Q: The target is a bacterial 2'-5' RNA ligase, possibly a single domain of it: MRKLLNELRNDLSLICPTHIQRPEEVFFPHITLVPEQSLYGVPWGPRIACISIKLWSRYAGTLEILRLGYEVEQRLYAFSPFSLKLMESSLHLLKDERTRLYKLRLKALLPGRNV

The starting design is a nanobody: QVQLQESGGGLVQAGGSLRLSCAASGGSHSSADSAWFRQAPGKAREFAAGISSDGSKTDYEDSVKGRFTISRDNAKNTMYLQMNSLKPEDTAVYYCAALWEVPSDPDEDTVIQMYWGKGTQVTVSS

How does it sit on the target?

A: All structures and outcomes here are computed predictions, untested by experiment. Numbering runs sequentially along each chain, not by an antibody scheme.

The binder's Phe37, Arg45, Phe47, Leu99 and Met114 cover a target helix bearing Thr62, Leu66, Arg67 and Tyr70. In CDR3, Thr110 and Ile112 pair backbones with a target strand at Leu93 and Leu91. Salt bridges join binder Asp59 to target Arg67, and binder Glu101 to target Arg100.

Q: In CDR2, Lys57 hydrogen-bonds to the backbone of target Ala60. What does changing lysine 57 to proline do?

A: Predicted binding is reduced, and the mutant cannot be placed reliably. Proline cannot donate that hydrogen bond, and its ring may also distort the backbone.

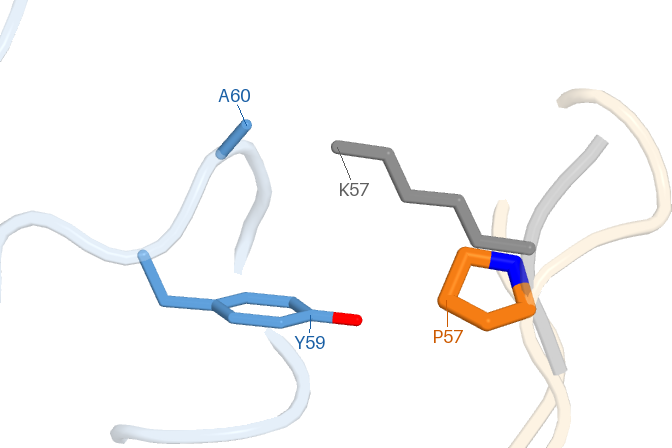
Lysine 57 to proline near target Tyr59 and Ala60, with the old side chain gray, the new one orange and target residues blue. In every panel, a dashed line is a polar contact in that particular model; only those that persist from model to model count as bonds in the text.

Q: What about glutamate 101 to serine, at the salt bridge with target Arg100?

A: That is predicted to be harmful. Serine makes no lasting contact, and binder Ile112 loses its packing against target His92. The missing charge pair is the likely cause.

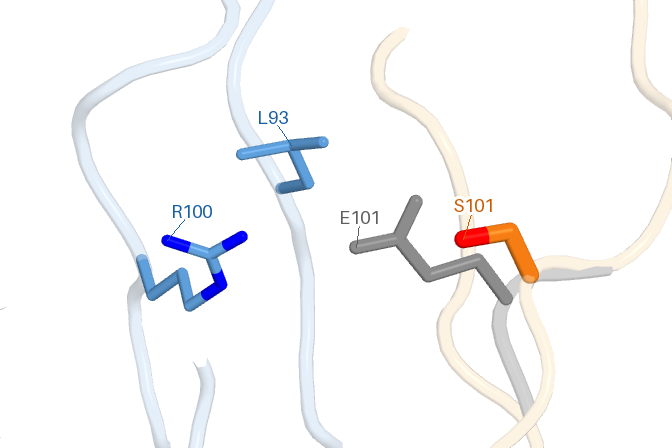
Glutamate 101 to serine, with target Leu93 and Arg100.

Q: Ala35 in CDR1 only grazes target Leu66. How does alanine 35 to threonine fare?

A: Predicted binding is greatly reduced, with no dependable binding position. There may be too little room beside the helix for a branched side chain.

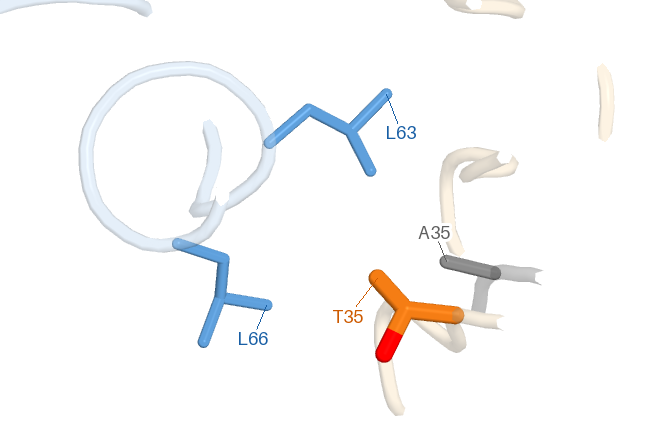
Alanine 35 to threonine, with target Leu63 and Leu66.

Q: The binder's Trp100, in CDR3, has no consistent contact with the target. What happens with tryptophan 100 to tyrosine?

A: Predicted binding is improved, and this mutant becomes the baseline. Tyrosine has no consistent contact either, and binder Asp107 loses a backbone hydrogen bond to target Lys95, so the contacts do not explain the gain.

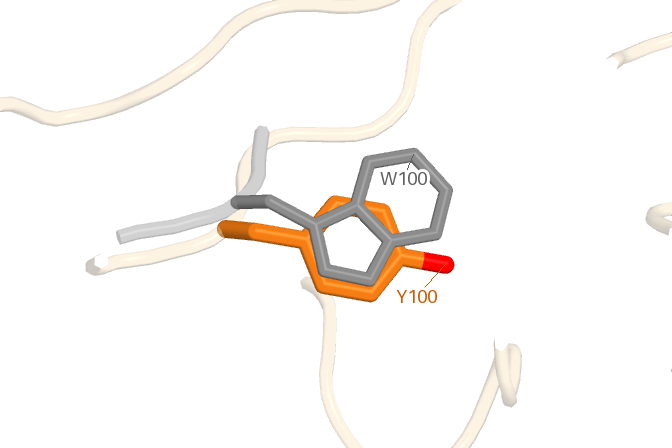
Tryptophan 100 to tyrosine, with no target residue near enough to draw.

Q: One mutant combines aspartate 59 to leucine, leucine 99 to tryptophan and aspartate 109 to glutamate. Asp59 pairs with target Arg67, Leu99 rests on target Thr62 and Leu66, and Asp109 meets target Leu94 and the Lys95 backbone. What follows?

A: The combination is predicted to be very harmful, and no trustworthy complex emerges. Losing a salt bridge or crowding the helix could be responsible, but no single edit can be blamed.

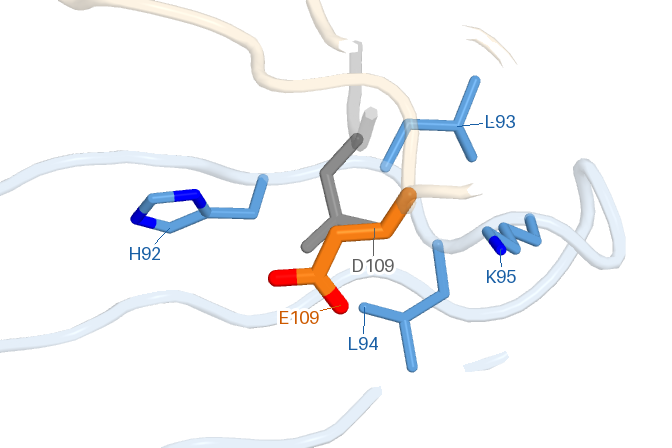
Aspartate 109 to glutamate, with target His92, Leu93, Leu94 and Lys95.

Q: Besides its backbone pairing, Ile112 nestles among target Thr62, Leu91, His92 and Arg100. What about isoleucine 112 to tryptophan?

A: Predicted binding is sharply reduced, leaving the binder's placement uncertain. The large indole ring probably cannot fit where isoleucine sits between helix and strand.

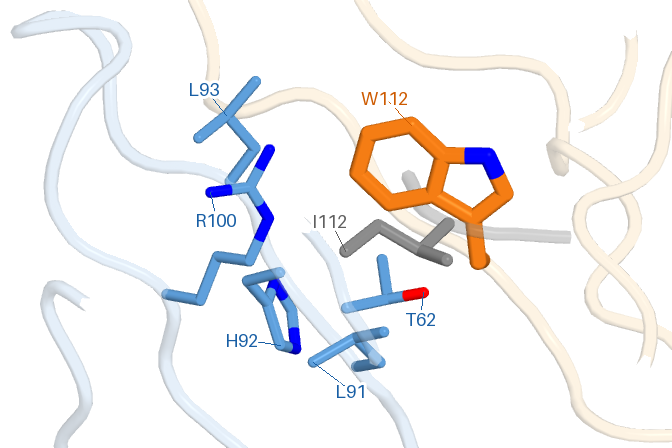
Isoleucine 112 to tryptophan, with target Thr62, Leu91, His92, Leu93 and Arg100.

Q: In this baseline, Lys57 only brushes target Tyr59, Ala60 and Leu63. How does lysine 57 to arginine compare?

A: Predicted binding is essentially unchanged, so lysine stays. Arginine lies against target Ala60 and hydrogen-bonds to its backbone, and binder Asp107 regains its bond to target Lys95. However, binder Glu61 comes close to target Glu71, and their like charges may offset those gains.

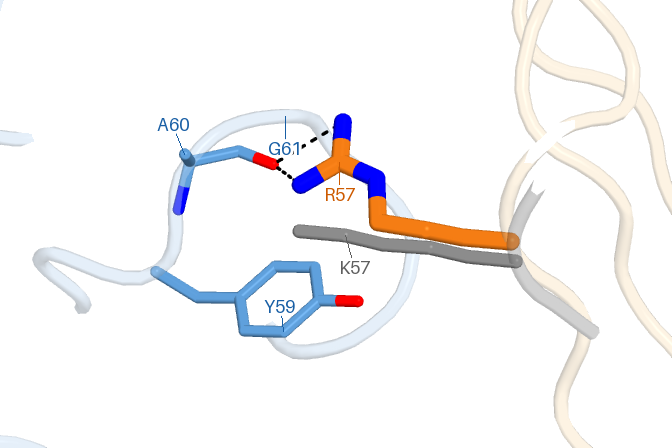
Lysine 57 to arginine, with target Tyr59, Ala60 and Gly61.

Q: Val111 makes slight contact with target Leu91 and His92. What does valine 111 to proline do?

A: It is predicted to be helpful and joins the baseline. Pro111 and binder Asp109 both settle against target His92. Binder Arg45 gains a backbone hydrogen bond to target Tyr70, while binder Trp116 loses contact with that tyrosine. Proline may hold CDR3 in a shape suited to pairing with the strand.

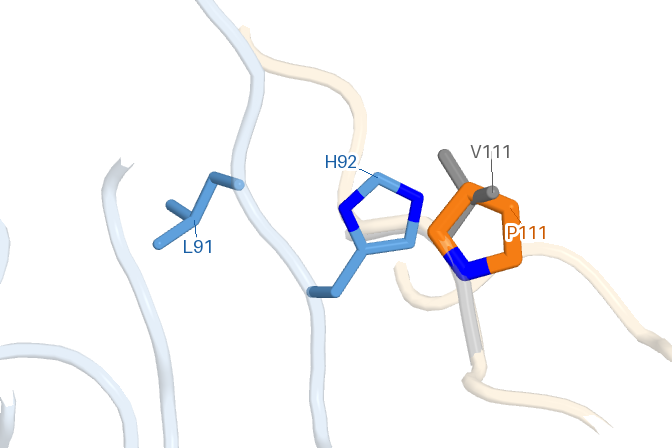
Valine 111 to proline, with target Leu91 and His92.

Q: Glu101 still pairs with target Arg100. What about glutamate 101 to glycine?

A: Predicted binding is greatly reduced, and no reliable arrangement is found. Like serine, glycine removes the charge, and it may also make the loop too flexible.

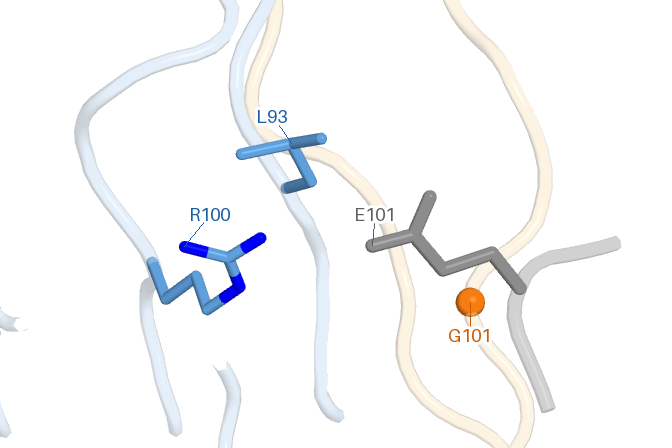
Glutamate 101 to glycine, overlaid on the earlier design's pose, with target Leu93 and Arg100.

Q: Met114 lies against target Leu66. What comes of changing methionine 114 to arginine?

A: Predicted binding is improved, and the edit is carried forward. Arginine keeps the Leu66 contact and adds a salt bridge to target Glu73, probably because it combines a long hydrocarbon stem with a charged tip. Elsewhere, binder Asp33 meets target Leu63 and binder Trp116 returns to target Tyr70. The binder's Arg45 hydrogen bond is lost, as is its Ile112 contact with target Thr62.

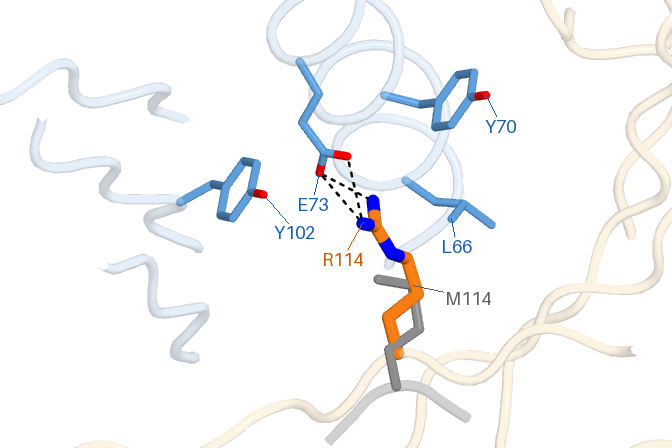
Methionine 114 to arginine, with target Leu66, Tyr70, Glu73 and Tyr102.

Q: Thr110 pairs backbones with target Leu93. How does threonine 110 to valine fare?

A: It is predicted to be harmless, but is not adopted. Valine keeps the hydrogen bond and adds packing against Leu93. A bond made through the backbone presumably tolerates a side chain of similar shape.

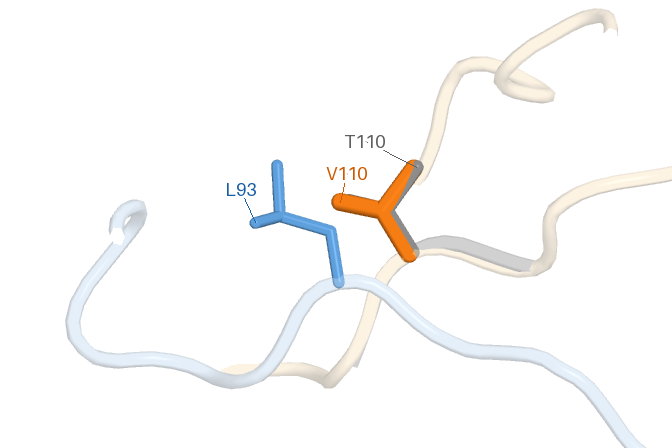
Threonine 110 to valine, with target Leu93.

Q: And aspartate 107 to glutamate, where the binder's backbone hydrogen-bonds to target Lys95?

A: Predicted binding is about unchanged, and the baseline keeps aspartate. The bond persists, probably because it does not depend on side-chain length.

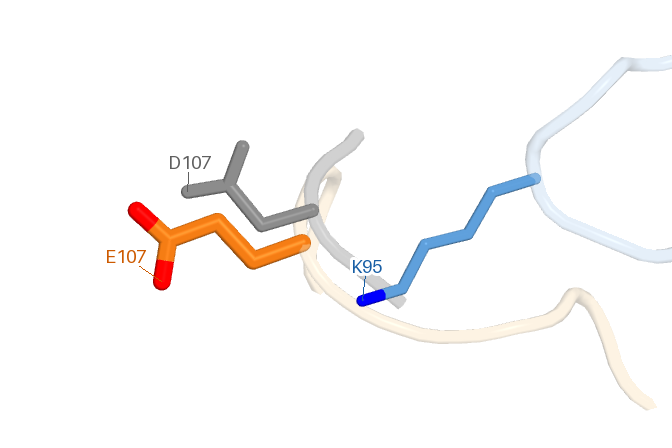
Aspartate 107 to glutamate, with target Lys95.

Q: Asp33 in CDR1 sits against target Thr62 and Leu63, hydrogen-bonding to the threonine's side chain and backbone. What about aspartate 33 to tyrosine?

A: That is predicted to be very harmful, and the mutant has no well-defined position on the target. A bulky ring probably cannot reproduce the close hydrogen bonding of a small carboxylate at the start of the helix.

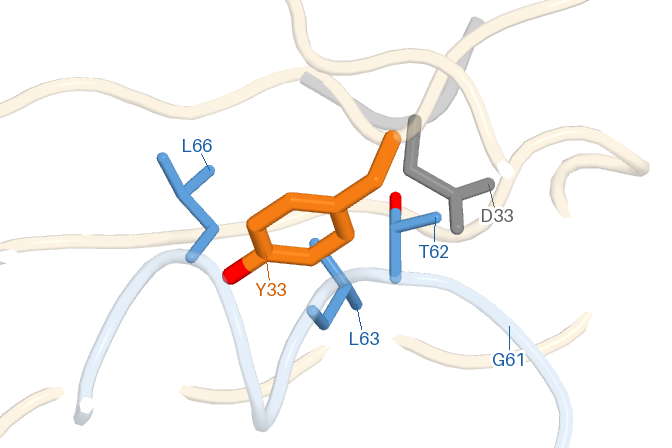
Aspartate 33 to tyrosine, overlaid on the earlier design's pose, with target Gly61, Thr62, Leu63 and Leu66.

Q: Another mutant has alanine 32 to leucine, serine 34 to alanine and valine 102 to glutamate. Ser34 skims target Leu63, and the other two lack stable contacts. What is the result?

A: Predicted binding is improved, and all three edits enter the baseline. Ala34 skims target Leu63 and Leu66, while Leu32 and Glu102 make no stable contact.

Binder Asp33 gains packing with target Gly61 and a hydrogen bond to the Leu63 backbone, but loses its bond to the Thr62 side chain. Binder Arg45 regains its bond to target Tyr70, and binder Lys57 loses one to target Ala60. The benefit may be indirect, through the seating of CDR1, and cannot be assigned to one edit.

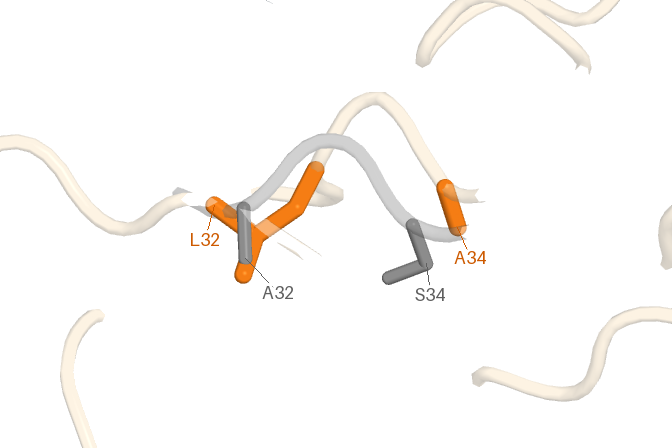
Serine 34 to alanine and alanine 32 to leucine, with no target residue near enough to draw.

Q: Arg114 touches target Leu66 and pairs with target Glu73. What does arginine 114 to aspartate do?

A: Predicted binding is reduced. Aspartate holds neither contact, probably because it is short and shares the glutamate's charge. Binder Asp33 recovers its bond to target Thr62 but leaves Gly61. Also lost are binder Arg45's bond to target Tyr70 and binder Lys57's packing against target Tyr59.

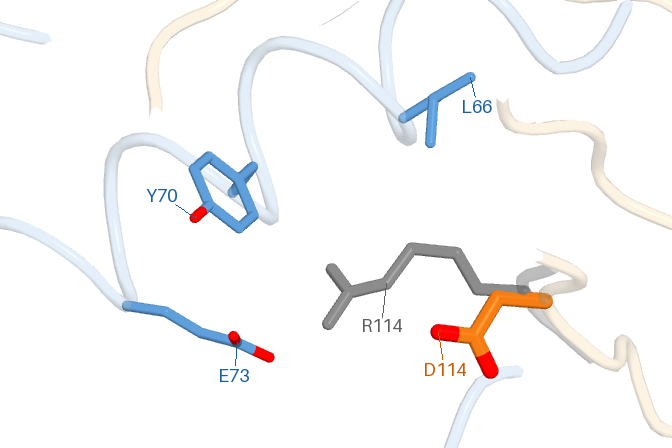
Arginine 114 to aspartate, with target Leu66, Tyr70 and Glu73.

Q: Gly50 in CDR2 just reaches target Leu63. What about glycine 50 to glutamate?

A: The edit is predicted to be very harmful, and no convincing complex forms. It probably forces a charged side chain into a tight space beside that leucine.

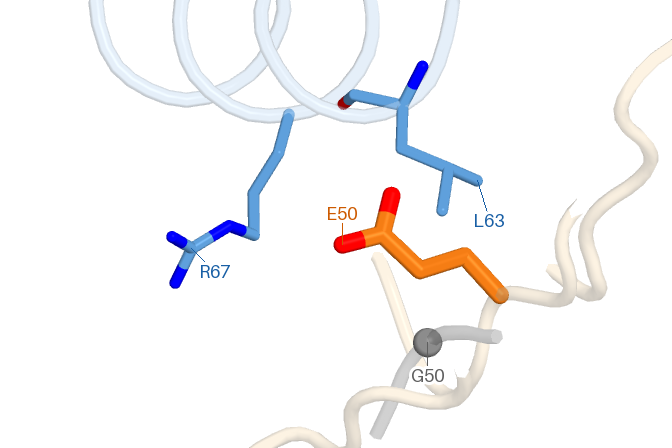
Glycine 50 to glutamate, with target Leu63 and Arg67.

Q: Its neighbor Ile51 also grazes target Leu63. How does isoleucine 51 to threonine compare?

A: Predicted binding is effectively unchanged, so isoleucine stays. Threonine makes the same faint contact, suggesting that this side chain contributes little to the interface.

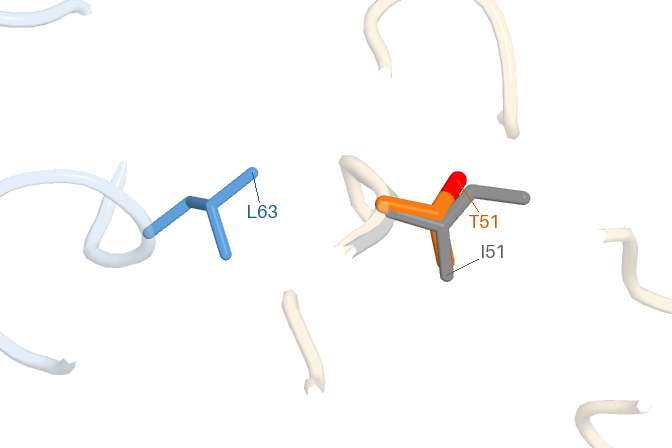
Isoleucine 51 to threonine, with target Leu63.

Q: What about lysine 57 to isoleucine, aspartate 107 to glycine and threonine 110 to isoleucine together? Lys57 rests on target Tyr59, Asp107 brushes target Lys95, and Thr110 packs and pairs backbones with target Leu93.

A: Predicted binding is reduced, and the baseline stands. Ile57 hardly reaches target Tyr59, while Gly107 and Ile110 keep the earlier contacts. Binder Asp33 loses target Gly61, although binder Glu61 gains a salt bridge to target Arg67. Looser packing on the target loop before the helix may be the cost, but the edits' effects cannot be separated.

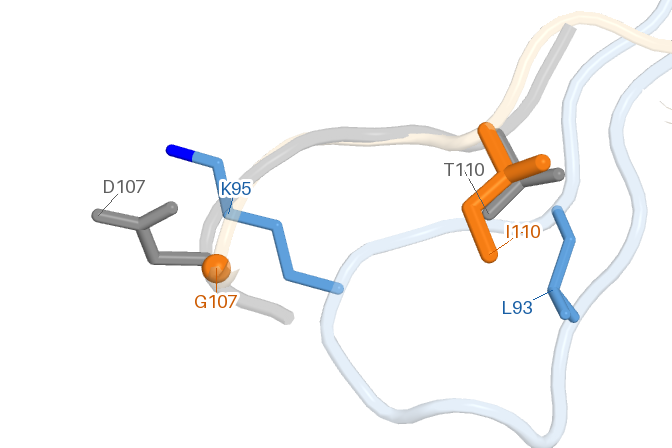
Threonine 110 to isoleucine and aspartate 107 to glycine, with target Leu93 and Lys95.

Q: Which design is best overall?

A: The predictions favor this one: QVQLQESGGGLVQAGGSLRLSCAASGGSHSSLDAAWFRQAPGKAREFAAGISSDGSKTDYEDSVKGRFTISRDNAKNTMYLQMNSLKPEDTAVYYCAALYEEPSDPDEDTPIQRYWGKGTQVTVSS

It carries alanine 32 to leucine, serine 34 to alanine, tryptophan 100 to tyrosine, valine 102 to glutamate, valine 111 to proline and methionine 114 to arginine. Predicted binding is greatly improved over the start, and the interface is modelled with confidence.

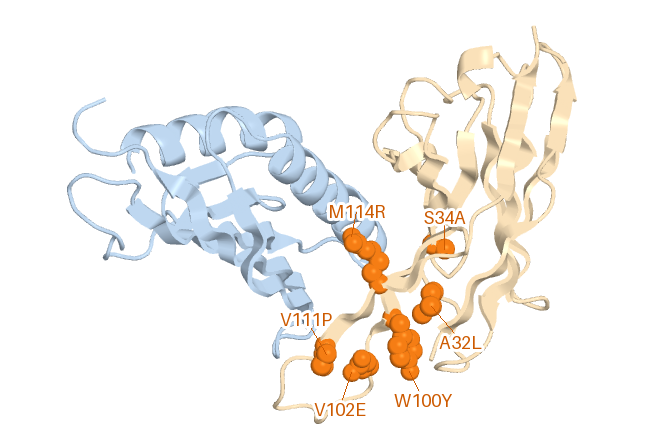
The final complex, with the target pale blue, the binder pale orange and side chains that differ from the start as orange spheres.

Q: What does this target want from a binder?

A: The predictions favor hydrophobic cover for the target helix around Leu66 and Tyr70, supplied by binder Phe37, Leu99 and Trp116. Around that patch they favor complementary charges: binder Glu101 with target Arg100, binder Arg114 with target Glu73 and, less directly supported, binder Asp59 with target Arg67. The binder's small, acidic Asp33 suits the start of the helix.

Along the target strand, they favor backbone pairing through binder positions 110 and 112, with proline between them. Threonine or valine serves at 110, and isoleucine fits at 112.

They argue against enlarging binder Ala35 or Gly50, putting large aromatic rings at 33 or 112, placing proline at 57, removing the acid at 101 or reversing the charge at 114. Positions with little direct contact still deserve attention, since tyrosine at binder position 100 improves predicted binding without a steady contact of its own.